# A minibinder against the strand and helix surface of a NadR/Ttd14 AAA domain

The surface covered by the binder comprised a short stretch of strand, a nearby loop and one face of a helix, and it presented a mixture of polar and aliphatic groups. It belonged to a NadR/Ttd14 AAA domain-containing protein from Chloroflexota, and the sequence used may represent a single domain of that protein.

Target sequence: MSPGFNYSVRGGFLADKLPLIKVVGVSASGKSTLVTALRAAGYNARPVSQEHSEVPELWKRFGFPRVLIYLDNNLEAQRERRPDVTWDEENLVNERHRLRDAQKNADLRINSAQLTAEQVLELVLAYLRSHNVRCASAPLAPLPRTGSAHSNTDQDNGMNG

Starting minibinder, 87 residues: NEPKAIIDEYLAEIKKLEAKYVEAIKNAKSESEIKAAGEEFLALGEKLLNSKGKKLSAKDKEKLEQAFLNSKQMVKLAIIKAEKALQ

Backbone model:
């Protein structure tokens, strides 16, 4: 870097240095809940609708994450607890297939099926701190709900049933 | 229904190991004791997974792997708490 060019002095550059955290997982795995909590704690976390994408490496697009978190939601436990819900086996197979690359490359894999949202957050926060992932000193703004008419990138995240 | 019996037995055994090592970690007096307890849990859990999983289909073995992952998460939560308590 030559003298006179230091991105840290450009005002907005420091905000761009917050490490990107991406959260992926099967439908109803708690991605939105975790992202909301992480952003409230000052972390630059975003969900990625990898389970709905025919692009295997969607999780890499629009910013390569410093940390990739994979939330599994023990589907067999869901079927046991919600027999009144019609779970489409073909859709599950497709979601898991779309998630295989992200799962293989995840920095942290959490099975959220038997954990509270608070326990999931505790595991993630401990991981981020132990790996020196920087966060803001104040909460980040919540992200728009998936399926917003303004942005349809995550409109069929499965959380809206 | 031998596969179900194997799975149920593993679920019970891994939870028993989890409880034992969560308690050991709570009582640990040093970082090295915490690490040793965590490593012992992982080794015993993997040994049990391999032993019980040999006779299972890949699908049924996944159930064991998921139970092991869940217990690993609980042991990690205990380790995090214990390390903080030592500082």
């Amino acid at each position: 870097m030559s003298p006179g060019f230091n991105y840290s002095v450009r005002g907005g550059f420091l905000a761009d240095k917050l490490p990107l955290i991406k959260v992926v997982g099967v439908s109803a795995s708690g991605k939105s809940t975790l992202v909301t909590a992480l952003r409230a704690a000052g972390y630059n976390a975003r969900p990625v609708s990898q389970e709905h994408s025919e692009v295997p490496e969607l999780w890499k697009r629009f910013g390569f994450p410093r940390v990739l978190i994979y939330l599994d939601n023990n589907l067999e436990a869901q079927r046991e607890r919600r027999p009144d819900v019609t779970w489409d086996e073909e859709n599950l197979v497709n979601e898991r297939h779309r998630l295989r690359d992200a799962q293989k490359n995840a920095d942290l894999r959490i099975n959220s099926a038997q954990l509270t949202a608070e326990q999931v957050l505790e595991l993630v926060l401990a991981y981020l701190r132990s790996h020196n992932v920087r966060c803001a000193s104040a909460p980040l703004a919540p992200l728009p709900r998936t399926g917003s008419a303004h942005s349809n990138t995550d409109q069929d995240n499965g959380m809206n049933g | 229904n031998e596969p179900k019996a194997i799975i149920d037995e593993y679920l019970a055994e891994i939870k028993k190991l989890e409880a034992k090592y969560v308690e050991a970690i709570k009582n640990a007096k040093s970082e090295s004791e915490i690490k040793a307890a965590g490593e012992e849990f992982l080794a015993l859990g993997e040994k049990l997974l391999n032993s019980k999983g040999k006779k299972l289909s890949a699908k049924d073995k996944e159930k064991l792997e998921q139970a092991f992952l869940n217990s690993k998460q609980m042991v990690k939560l205990a380790i995090i708490k214990a390390e903080k308590a030592l500082q």

All structures and binding outcomes described here were predicted computationally, and none was measured.

In the starting model, the binder met the target through its third helix. Binder Gln73 lay against target Ile110, Asn111 and Leu123 and formed a hydrogen bond with the backbone of Asn111. Further along, binder Leu77 rested on target Gln119, Glu122 and Leu123, binder Ile80 met target Ala126, and binder Lys84 lay near the similarly charged Arg129 of the target. Each step made one mutation in the current lead, meaning the best design up to that point.

## The second helix and the rim of the site

The first step changed isoleucine 34 to valine in the binder's second helix, and this was predicted to raise binding. Neither residue made a persistent contact with the target, so the contacts did not explain why a slightly smaller side chain helped. Val34 was carried forward.

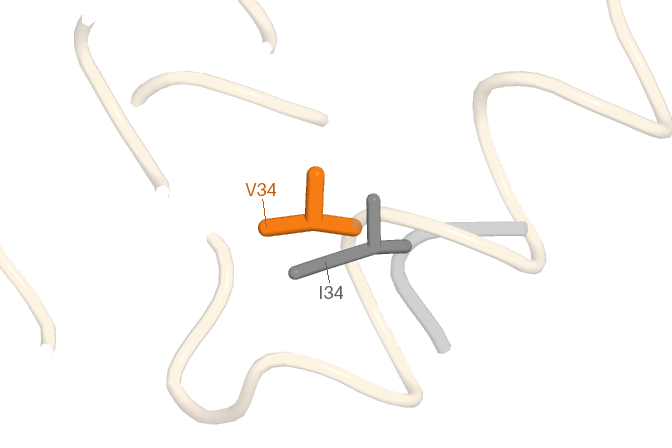
Isoleucine 34 to valine, with the old side chain in gray and the new one in orange; target residues, blue in other close-ups, are too distant to be drawn. These views use one predicted model apiece and draw its polar contacts as dashes; the text follows the consensus of the predictions, so the two can differ.

Lysine 84 to arginine was tried next, near the end of the third helix, and modelled binding held about steady. In the current lead Lys84 had no stable partner, whereas Arg84 formed a salt bridge with target Glu122. Exposed ion pairs often gain little over their interactions with water, which may explain the lack of benefit. Lys84 was retained.

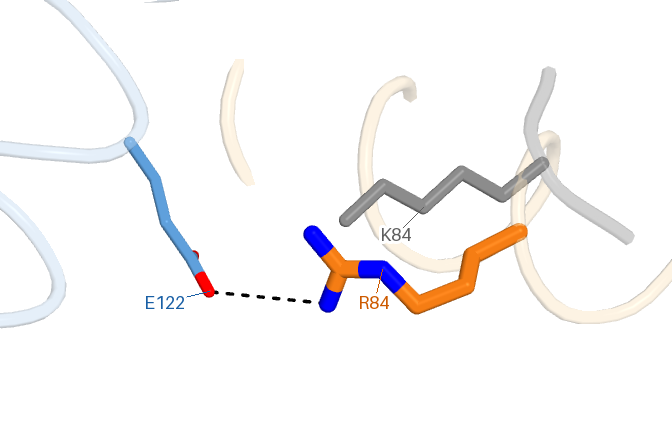
Lysine 84 to arginine, shown with target Glu122.

## The aliphatic face of the third helix

Predicted binding strength for the leucine 77 to valine variant was lower than for the current lead. Valine still touched target Gln119 and Leu123, as leucine had, and binder Met74 gained a contact with Leu115 in the target loop. The shorter, β-branched side chain probably fitted the target helix less closely, and valine is also less favorable within a helix. The mutation was discarded.

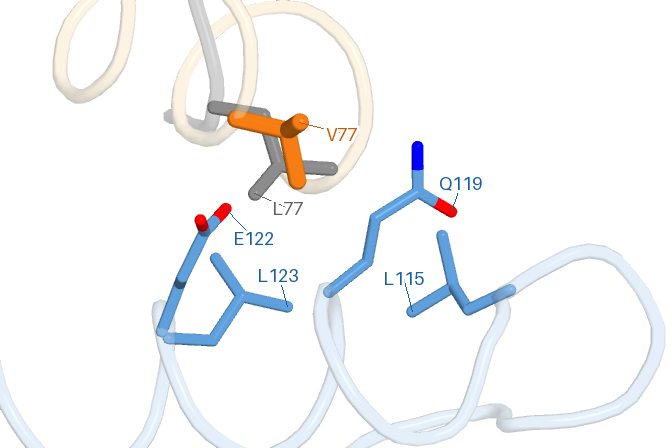
Leucine 77 to valine, shown with target Leu115, Gln119, Glu122 and Leu123.

For leucine 69 to alanine, the prediction was that binding went down. Binder Leu69 had only grazed Arg109 and Asn111 on the target strand, and alanine kept no lasting contact there. Even this light covering of the strand seemed to be useful, and Leu69 stayed.

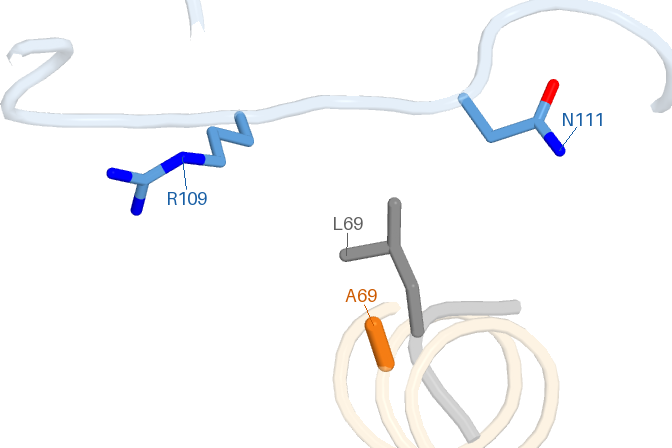
Leucine 69 to alanine, shown with target Arg109 and Asn111.

Computed binding after the mutation of isoleucine 80 to valine was weaker. Binder Ile80 had been seated against Leu123 and Ala126 of the target helix, while valine lost Leu123 and only brushed Glu122 and Ala126. Since both side chains are β-branched and nonpolar, the loss most likely reflected the reach of isoleucine's extra carbon. Ile80 was kept.

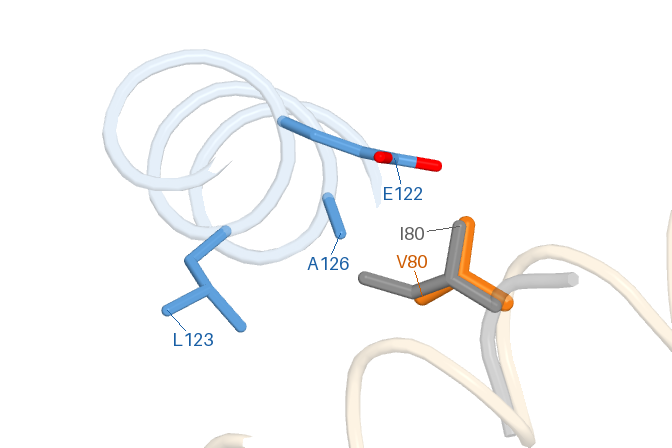
Isoleucine 80 to valine, shown with target Glu122, Leu123 and Ala126.

The binder bearing the lysine 76 to methionine mutation was predicted to hold the target better than the current lead. Both residues lay against target Leu123, so the partner was unchanged. Methionine is long and flexible like lysine but carries no charge, and it plausibly made a better neighbor for a hydrophobic leucine. Met76 joined Val34 in the current lead.

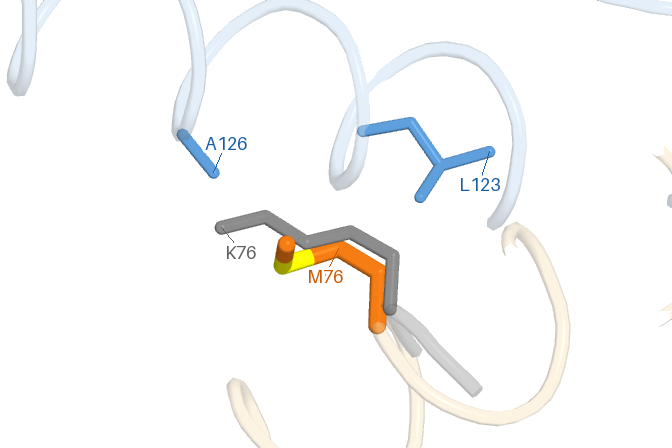
Lysine 76 to methionine, shown with target Leu123 and Ala126.

## The target strand and the outlying binder loops

Introducing the mutation of leucine 69 to arginine lowered predicted binding. In place of leucine's light contact with target Arg109 and Asn111, the new side chain put a positive charge close to Arg109. Repulsion between the arginines was a likely contributor, and the current lead was unchanged.

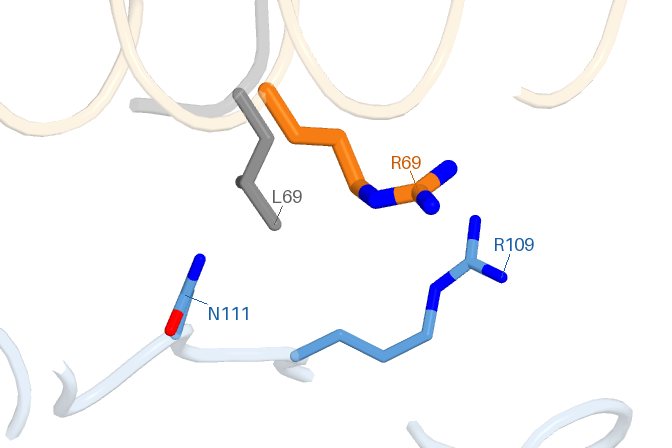
Leucine 69 to arginine, shown with target Arg109 and Asn111.

The next step tried asparagine 1 to aspartate, and binding stayed about level in the model. This residue, in the loop at the binder's amino terminus, did not engage the target consistently in either form. The added negative charge was not carried forward.

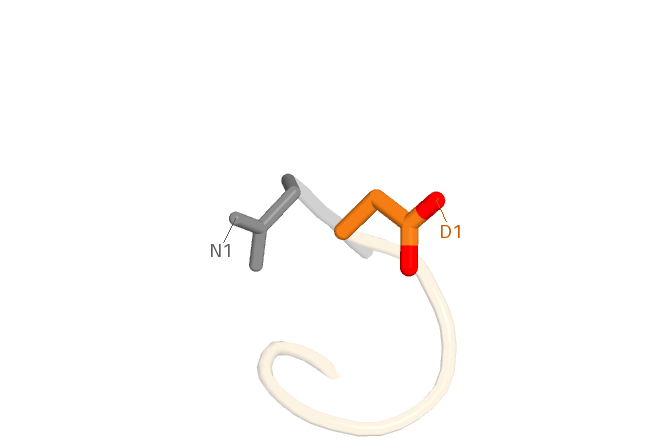
Asparagine 1 to aspartate, with no target residue near enough to be drawn.

For the glutamine 73 to aspartate variant, computed binding strength was far lower than for the current lead. Binder Gln73 had spanned the target's strand and helix, touching Ile110, Asn111 and Leu123 while hydrogen bonding to the Asn111 backbone. Aspartate kept only the contact with Leu123. It is shorter than glutamine and lacks the amide that can donate a hydrogen bond, so it probably could not secure the binder to the strand. Gln73 was retained.

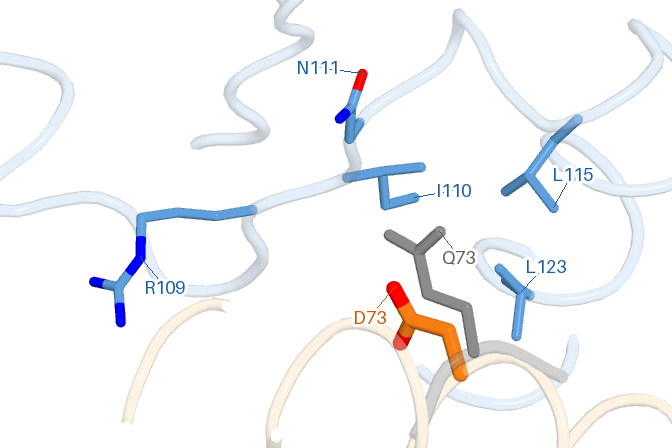
Glutamine 73 to aspartate, shown with target Arg109, Ile110, Asn111, Leu115 and Leu123.

The prediction for leucine 69 to tyrosine was that binding fell sharply. Where leucine had skimmed the strand, tyrosine pressed against target Arg109 and formed a hydrogen bond to its backbone, and these added contacts did not account for the loss. Taken with the alanine and arginine variants, the result suggested that this position suited a medium-sized aliphatic side chain. Leu69 again stayed.

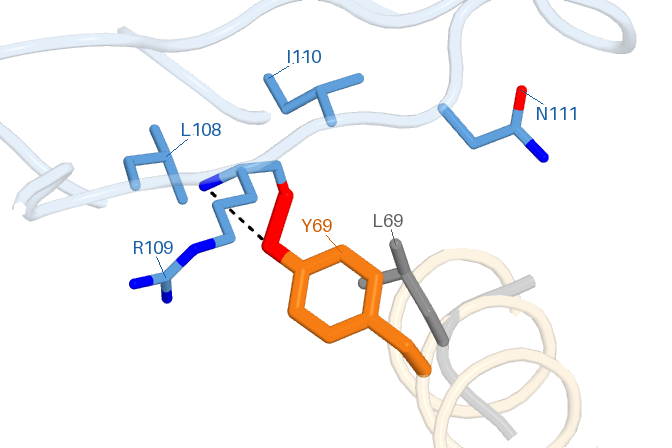
Leucine 69 to tyrosine, shown with target Leu108, Arg109, Ile110 and Asn111.

Modelled binding after the mutation of serine 30 to lysine was about the same. The position lay in a binder loop, where neither the small hydroxyl side chain nor the long charged one found a regular partner on the target. The current lead kept Ser30.

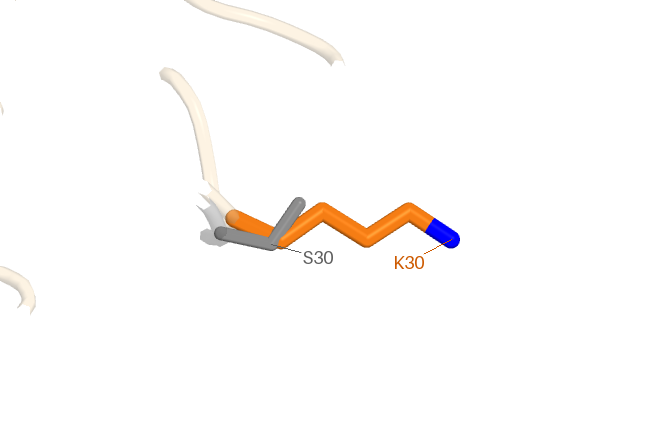
Serine 30 to lysine, with no target residue near enough to be drawn.

## Around target Asn111 and Leu123

The binder carrying the asparagine 70 to serine mutation was predicted to hold the target less well than the current lead. From the third helix, Asn70 had formed a hydrogen bond with target Asn111. Serine made no stable contact, and binder Ile80 also lost a contact with target Glu122. Although serine can form hydrogen bonds, it was presumably too short to reach this partner. Asn70 was kept.

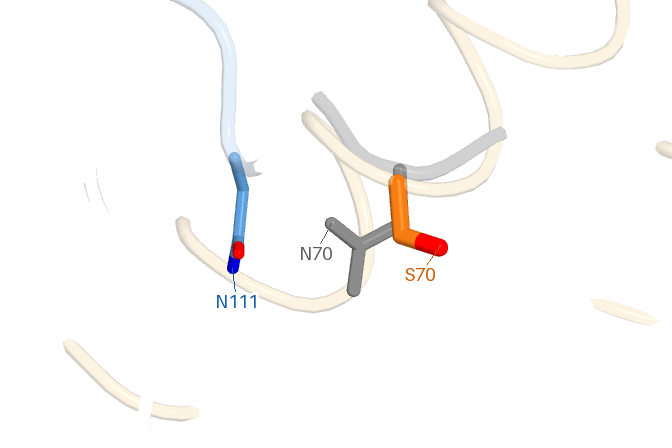
Asparagine 70 to serine, shown with target Asn111.

Introducing the mutation of leucine 77 to tyrosine greatly lowered predicted binding. Leucine had rested on target Gln119 and Leu123, but the tyrosine variant could not be placed on the target with confidence, so its contacts could not be interpreted. The aromatic ring may have been too bulky. As the smaller valine had also fared worse, the site appeared to favor the size and shape of leucine, which remained.

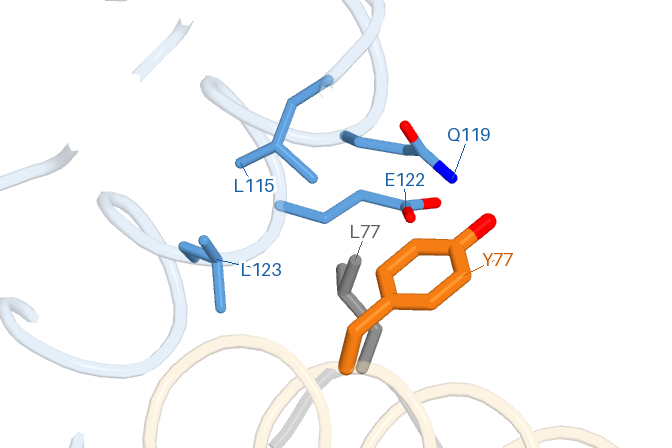
Leucine 77 to tyrosine, shown with target Leu115, Gln119, Glu122 and Leu123.

For glutamine 66 to threonine, earlier in the third helix, the computed outcome was that binding went up. Glutamine had made glancing contacts with target Asp72 and Asn111, and threonine kept only a slight touch on Asn111. A salt bridge between binder Lys84 and target Glu122, present by then in the current lead, was also lost. These changes offered no clear explanation for the gain. Thr66 was carried forward with Val34 and Met76.

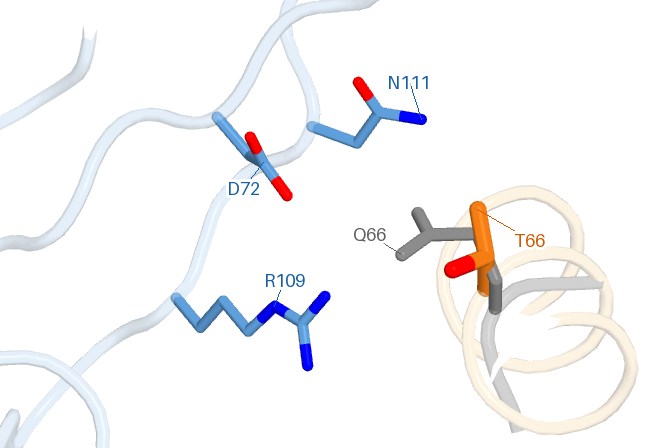
Glutamine 66 to threonine, shown with target Asp72, Arg109 and Asn111.

Predicted binding strength for the glutamine 73 to leucine variant was far below that of the current lead. Glutamine had fitted against target Ile110, Asn111 and Leu123, whereas the leucine variant yielded no reliable bound arrangement. A leucine side chain cannot reproduce the hydrogen bond to the Asn111 backbone. Together with the aspartate result, this suggested that the position depended on a polar amide with sufficient reach, and Gln73 was kept.

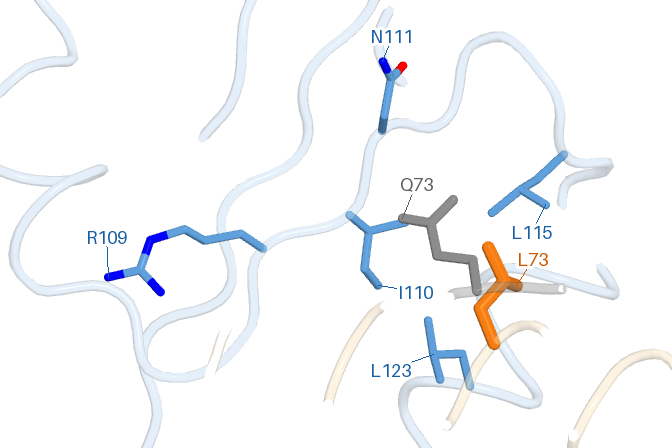
Glutamine 73 to leucine, shown with target Arg109, Ile110, Asn111, Leu115 and Leu123.

## The interface as a whole

The best design combined isoleucine 34 to valine, lysine 76 to methionine and glutamine 66 to threonine. It was predicted to bind far better than the starting design, and its interface was modelled with confidence.

Final design: NEPKAIIDEYLAEIKKLEAKYVEAIKNAKSESEVKAAGEEFLALGEKLLNSKGKKLSAKDKEKLETAFLNSKQMVMLAIIKAEKALQ

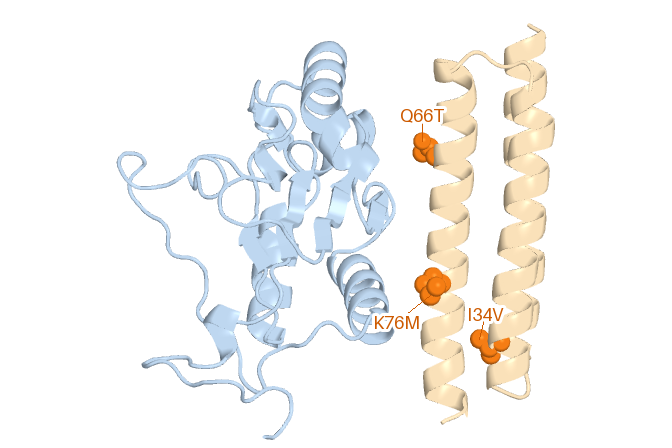
The final complex, with the target in pale blue, the binder in pale orange and the side chains that differ from the start as orange spheres.

The predictions favored a binder helix that offered polar amides to the target strand and nonpolar side chains to the target helix. On the strand side, they favored glutamine at binder position 73, bonded to the backbone of target Asn111, supported by asparagine at 70 and a lightly touching leucine at 69. Around target Leu123, they preferred methionine to lysine at binder position 76, along with leucine at 77 and isoleucine at 80. Valine at 34 and threonine at 66 were also favored, for reasons the contacts did not reveal.

The largest predicted penalties came from aspartate or leucine at 73 and from tyrosine at 69 or 77. The predictions also argued against shortening the side chains at 69, 70, 77 or 80, and against placing a positive charge beside target Arg109. New charges in the binder's loops and an arginine at 84 made little difference.